Mutating a minibinder against a phage tail collar protein

The starting design is an 89-residue helical minibinder, and its target is a phage tail collar domain-containing protein from Enterobacterales.

Target: MGEGSALPVGVPVPWPTATPPAGWLKCDGRTFTKEQYPVLARVYPTLRLPDLRGEFIRGWDDGRGVDAGRQLLSSQGDAIRNIEGFADGGIGMSFDAIRGAFYDAGTRSARMPNNTTTIDKTDDLGFDASRVVPTANENRPRNIAFNYIVRAA

Starting design: DFEEEYELYKEAYNILKSMVEADINLKDALEDIENTIDNIDDFLKEIKEELKSGSSGNKKELKKIIKKMKRIRKKLKKYKRKAKKKLSQ

The two are predicted to dock like this:
């Protein structure tokens, strides 16, 4: 009987250090052989563990409709819901105040409809979420990183 | 149970098919297809041995599973060729 053998072979679990215990493998996209790990090979018939480094595991949709058509073990990049905006300004208008994620992106020249010369410039509006919220190269919740490992034998 | 194992191979096939069709990780997909085909061959040997020595009560189901597994193997061989063609382009 193996140590803590209540878990099935091949179930990914969090492990708090870099080196798995003897008999366990990191879920780092590695291949293995059926000769080494015959029971694991029945759980993962491709003989490849998923690469869970940097991943969040989510519940499989399985027809619920939250993540429709999602295949087990497929990867999915980060995303946010759409952010839309609209601005409609006239010639010669400027903003009295700009706050939050919006910023003054500069000025531009505009030709007045009843004038043959360039007169008043209008301010350009910029948007930069980093002015009001933390940003990064991808969307993520707050987290603590664990190594994901599987019992191989 | 052989039916549960069949379902795992069916899911593996679906993943590999999707990877090849979408041009995602084609080198890994090809390697994984080849390994899955080899694994299916071993599974077929195991279930055929069970059929030879097994109880009369499950022979019909074992033959059905063999047929379904051979079908998956054939489809995987199709996608093996498709992946090789895409990698050579």
């Amino acid at each position: 009987m193996g140590e803590g053998s209540a878990l099935p072979v091949g179930v990914p679990v969090p492990w708090p250090t870099a080196t798995p215990p003897a008999g366990w493998l990191k879920c780092d996209g590695r291949t293995f052989t059926k000769e080494q790990y015959p029971v694991l090979a029945r759980v993962y018939p491709t003989l490849r563990l998923p690469d869970l480094r940097g991943e969040f595991i989510r519940g499989w949709d399985d027809g619920r409709g939250v993540d429709a058509g999602r295949q087990l073990l497929s990867s999915q990049g980060d995303a946010i819901r759409n952010i839309e905006g609209f601005a409609d300004g006239g010639i010669g208008m400027s903003f009295d105040a700009i706050r939050g994620a919006f910023y003054d992106a500069g000025t531009r020249s505009a030709r007045m409809p009843n004038n043959t010369t360039t007169i008043d410039k209008t301010d350009d509006l910029g948007f930069d979420a980093s002015r009001v919220v933390p940003t990064a190269n991808e969307n993520r919740p707050r987290n603590i990183a664990f190594n994901y490992i599987v019992r191989a034998a | 149970d052989f039916e549960e194992e069949y379902e795992l191979y069916k899911e593996a096939y679906n993943i590999l098919k999707s990877m090849v069709e979408a041009d995602i990780n084609l080198k890994d997909a090809l390697e994984d297809i080849e390994n899955t085909i080899d694994n299916i061959d071993d599974f077929l040997k195991e279930i055929k041995e069970e059929l030879k020595s097994g109880s009369s009560g499950n022979k019909k189901e074992l033959k059905k599973i063999i047929k379904k597994m051979k079908r998956i193997r054939k489809k995987l061989k199709k996608y093996k060729r498709k992946a090789k063609k895409k990698l050579s382009q």

Two binder helices lie against a site made mostly of loops. On helix 1, E5 pairs with target R42, Y9 rests on P45, I15 meets L73, and N14 and S18 hydrogen-bond to Q71. On helix 2, D28, E31 and D32 form salt bridges with target R48, D42 with K34, and E46 with R42.

All structures and binding effects here come from computed models of the complex, not from measurements. Each step mutates the parent, meaning the best design so far.

1. What does I15R+D32M+N58D do to the starting design? It gives a predicted gain and becomes the parent. R15 keeps isoleucine's contact with target L73. M32 gives up a salt bridge but still lies against target T46 and R48, while D58, on helix 3, has no lasting target contact. Binder N35 gains a hydrogen bond to the T46 backbone. This step alone cannot apportion the credit.

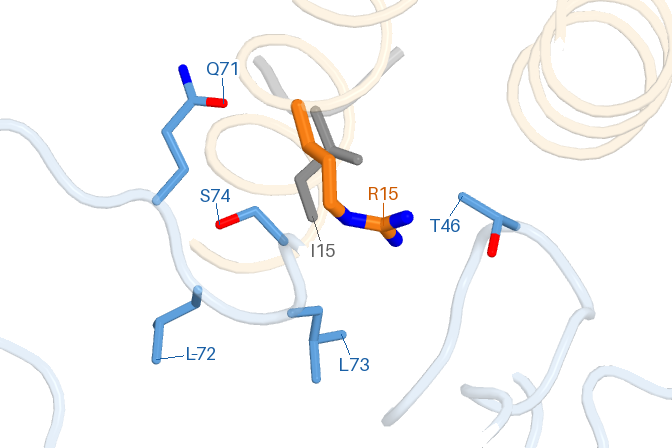
I15R near target T46 and Q71 to S74, with the old side chain gray, the new one orange and target residues blue. These views use one predicted model apiece and draw its polar contacts as dashes; the discussion ignores those that don't recur across predictions.

2. How does S88A compare with the parent? It ranks about level, so the parent stays. Neither serine nor alanine at this end of helix 3 steadily contacts the target.

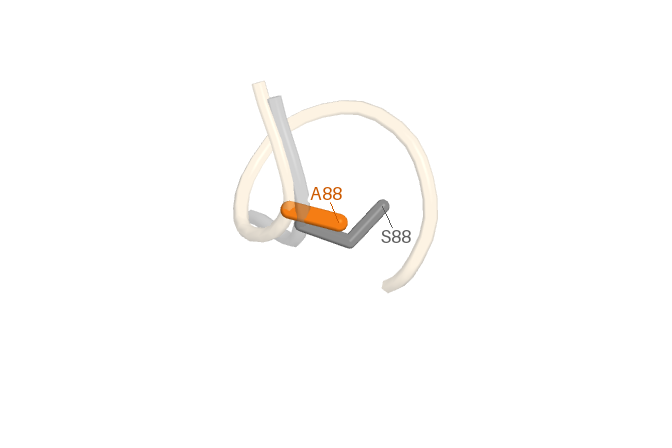
S88A, with no target residue near enough to draw.

3. What follows from R15G? The modelled interaction gets weaker. Glycine loses the contact with target L73 and only grazes Q71, and the hydrogen bonds from binder N14 and S18 to Q71 disappear. Removing the side chain probably uncovers L73, and glycine may also loosen the helix.

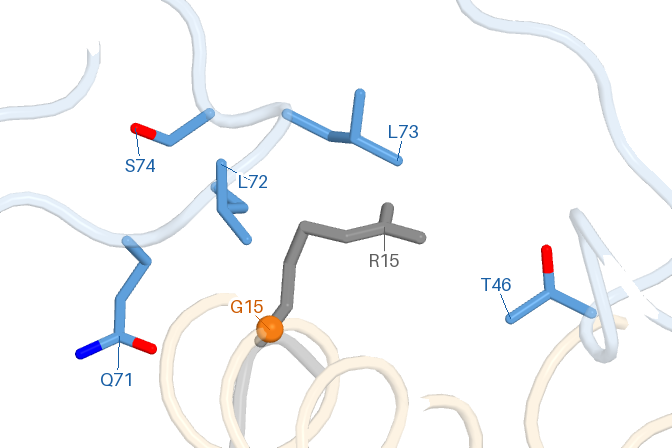
R15G beside target Q71, L72 and L73.

4. And R15Y? Predicted binding is about unchanged, and R15 is retained. Tyrosine covers target L73, and binder A12 and L16 settle against P45 and T46, although both hydrogen bonds to Q71 go. A large side chain apparently can serve here without a charge.

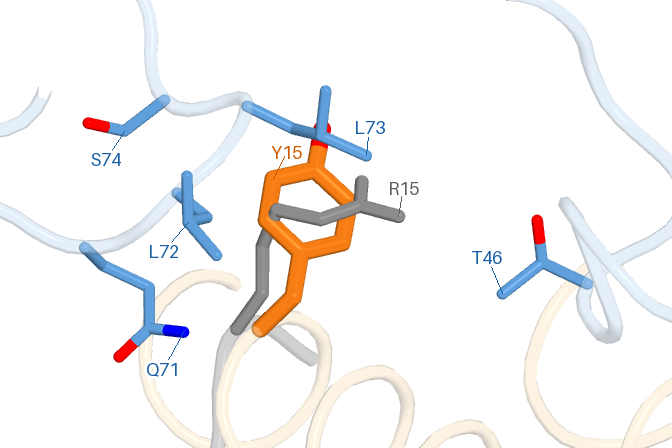
R15Y beside target Q71, L72 and L73.

5. How does E5K+A12K+E31D fare? It is a far poorer predicted binder, with no reliable placement on the target. In the parent, E5 touches target R42, A12 skims P45 and T46, and E31 pairs with R48. Lysines near this positive surface may be repelled, and aspartate may fall short of R48, but these effects cannot be separated.

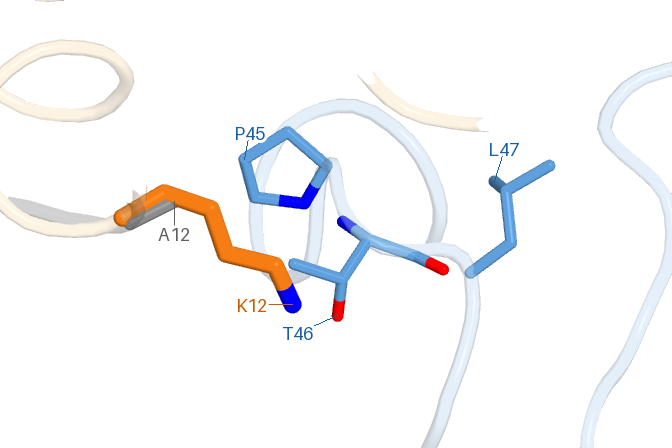
A12K near target P45, T46 and L47, with the variant overlaid on the parent's pose.

6. What is the effect of D28F? The predicted loss is large, and the binding arrangement becomes uncertain. D28 lies against target R48 and forms a salt bridge with it. Phenylalanine cannot supply that negative charge, which probably explains the loss.

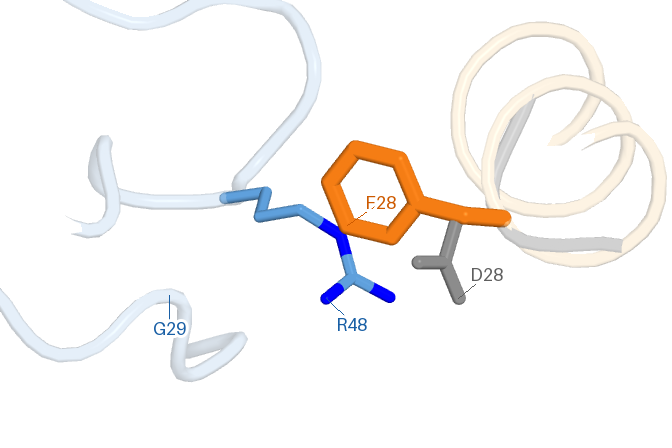
D28F near target G29 and R48, superimposed on the parent's pose.

7. Where does D28Y rank? Far lower than the parent. Tyrosine still touches target R48, but the salt bridge is gone. Together with step 6, this suggests that an aromatic ring against the arginine cannot replace charge pairing.

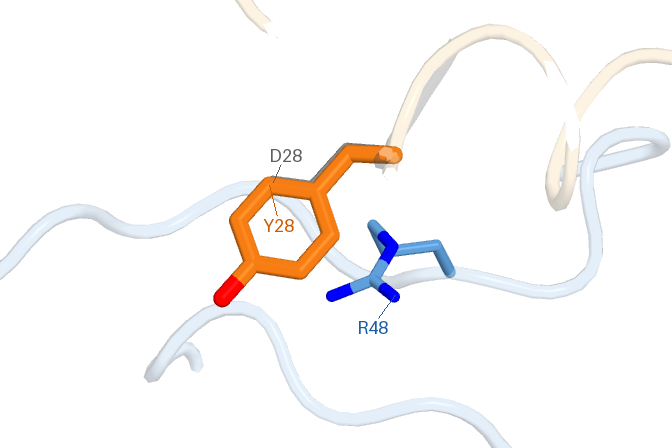
D28Y beside target R48.

8. What happens with L16Y? It is predicted to destabilize the complex greatly, and no dependable pose emerges. The parent's L16 only brushes target T46, so lost contact explains little. The larger ring may crowd the interface or disturb the binder's own helices.

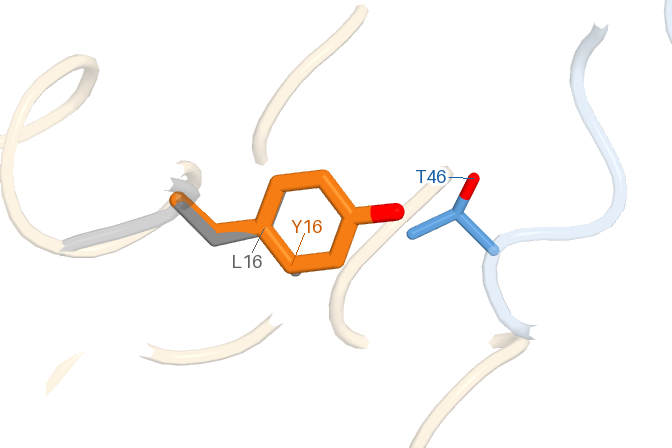
L16Y near target T46, overlaid on the parent's pose.

9. What does D28H+N39D+E46Q bring? A large predicted loss, with the binder's position unresolved. The parent's D28 pairs with target R48, N39 hydrogen-bonds to K34 and the P45 backbone, and E46 grazes R42. Histidine removes the charge at 28, and aspartate cannot donate a hydrogen bond to a backbone carbonyl as asparagine can. Either could contribute.

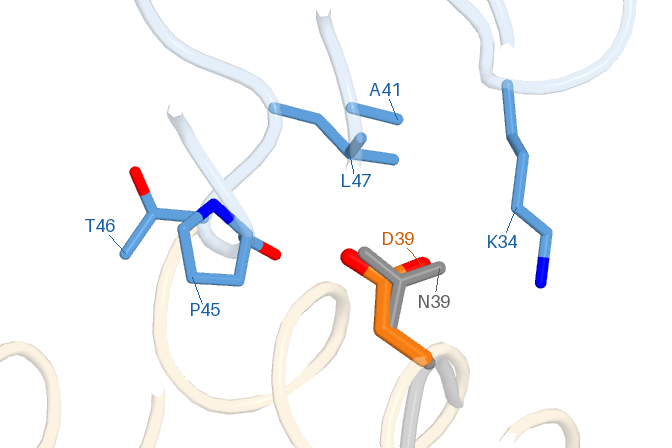
N39D near target K34, P45 and T46, superimposed on the parent's pose.

10. How does the reversal R15I turn out? It ranks lower. Isoleucine still meets target L73, and binder L16 regains its starting contact with T46, so the contacts do not explain the drop. The reversal does show that R15 helps in this parent. Perhaps arginine and tyrosine both benefit from reaching farther than isoleucine or glycine.

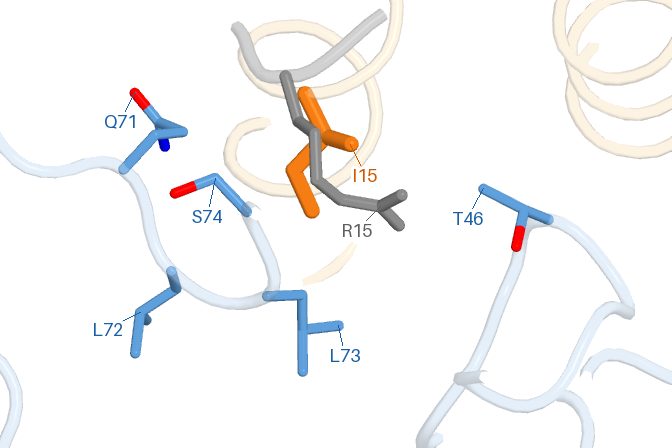
R15I beside target Q71, L72 and L73.

11. What comes of N35L+D42Y+E46D? The modelled interaction gets much weaker, and the pose is unreliable. In the parent, N35 touches target L47 and hydrogen-bonds to the T46 backbone, while D42 pairs with K34. Leucine and tyrosine cannot make those polar links, and the acid at 46, near R42, is shortened. No one mutation can be blamed.

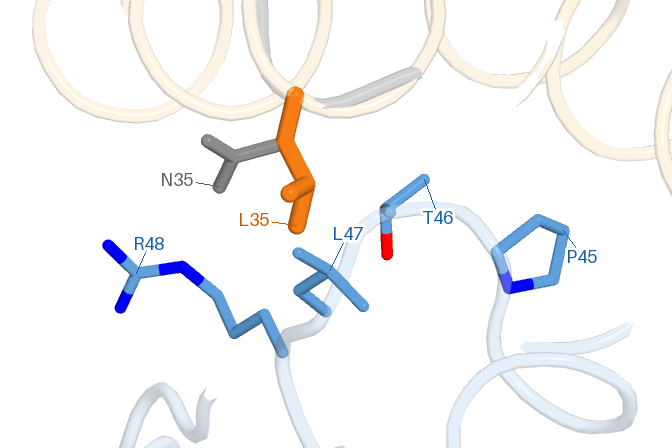
N35L near target T46, L47 and R48, overlaid on the parent's pose.

12. What about S18Y? There is no clear predicted change, and the parent stands. Tyrosine finds no stable target contact, and the hydrogen bonds from binder S18 and N14 to Q71 are lost. As in step 4, these bonds seem dispensable.

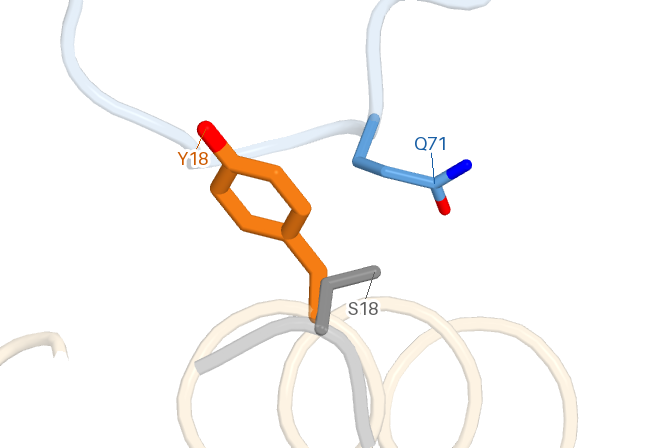
S18Y near target Q71.

13. How does E11H perform? It is a better predicted binder and takes over as parent. Glutamate only skimmed target L72, whereas histidine sits against both L72 and W60. Its ring plausibly suits this aromatic and aliphatic patch better than a carboxylate does. The gain comes despite losing both hydrogen bonds to Q71.

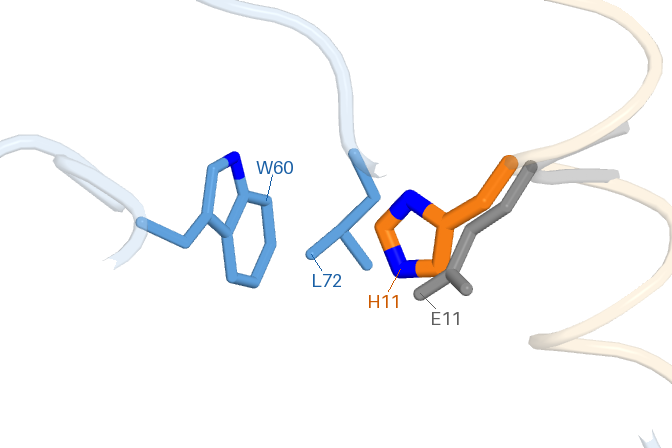
E11H beside target W60 and L72.

14. What is the result of E5K+L8Y+T36Y? The variant ranks far lower and cannot be placed with confidence. Lysine replaces the parent's E5 salt bridge to target R42 with a like charge. L8 lightly touches target R42, V43 and P45, and T36 lightly touches P45 and T46, so tyrosines may be too bulky there. Both sets containing E5K fare badly, but neither isolates it.

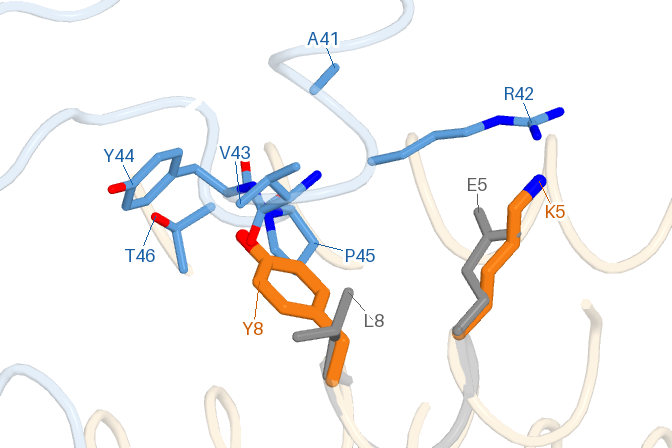
L8Y and E5K near target A41 to T46, superimposed on the parent's pose.

15. What does L8V do? It is predicted to stabilize the complex and is carried forward. Leucine made only glancing contacts with target R42, V43 and P45, while valine nestles against P45. The shorter side chain probably fits the proline ring more closely.

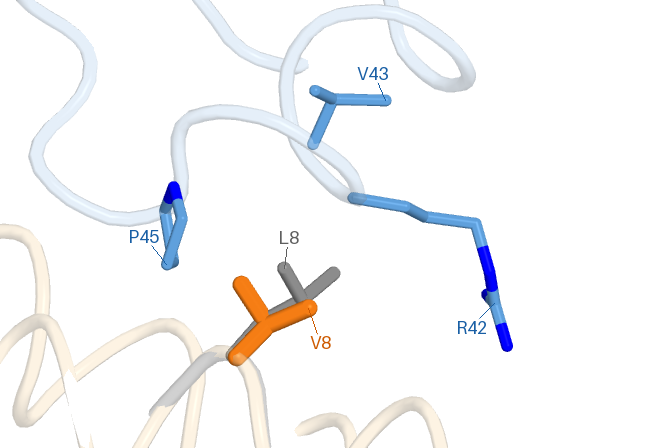
L8V beside target R42, V43 and P45.

The best design overall carries L8V+E11H+I15R+D32M+N58D. It ranks far higher than the start, and its interface is predicted with confidence. In this model, R15 also hydrogen-bonds to the backbone of target L73, and the bond from S18 to Q71 is back.

Final design: DFEEEYEVYKHAYNRLKSMVEADINLKDALEMIENTIDNIDDFLKEIKEELKSGSSGDKKELKKIIKKMKRIRKKLKKYKRKAKKKLSQ

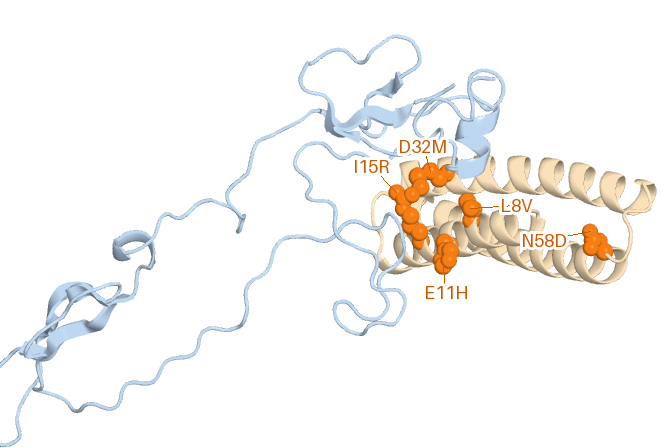
The final complex, with the target pale blue, the binder pale orange and the side chains that differ from the start as orange spheres.

The predictions favor a binder that meets this target's positive charges with acids: D28 and E31 at R48, E5 and E46 at R42, and D42 at K34. The evidence is clearest for D28, while the binder can do without the acid at 32. Binder N35 and N39 supply hydrogen bonds to the backbone of target T46 and P45, though neither is tested alone.

On helix 1, the models prefer a compact valine at 8 against target P45, which Y9 also touches, a histidine ring at 11 against W60 and L72, and a long side chain at 15, arginine or tyrosine, over L73. Hydrogen bonds to target Q71 appear optional. The predictions argue against aromatic replacements for D28, tyrosine at 16 and glycine at 15. Less certainly, since these come only in combinations, they also disfavor lysine at 5 or 12 and tyrosine at 8, 36 or 42.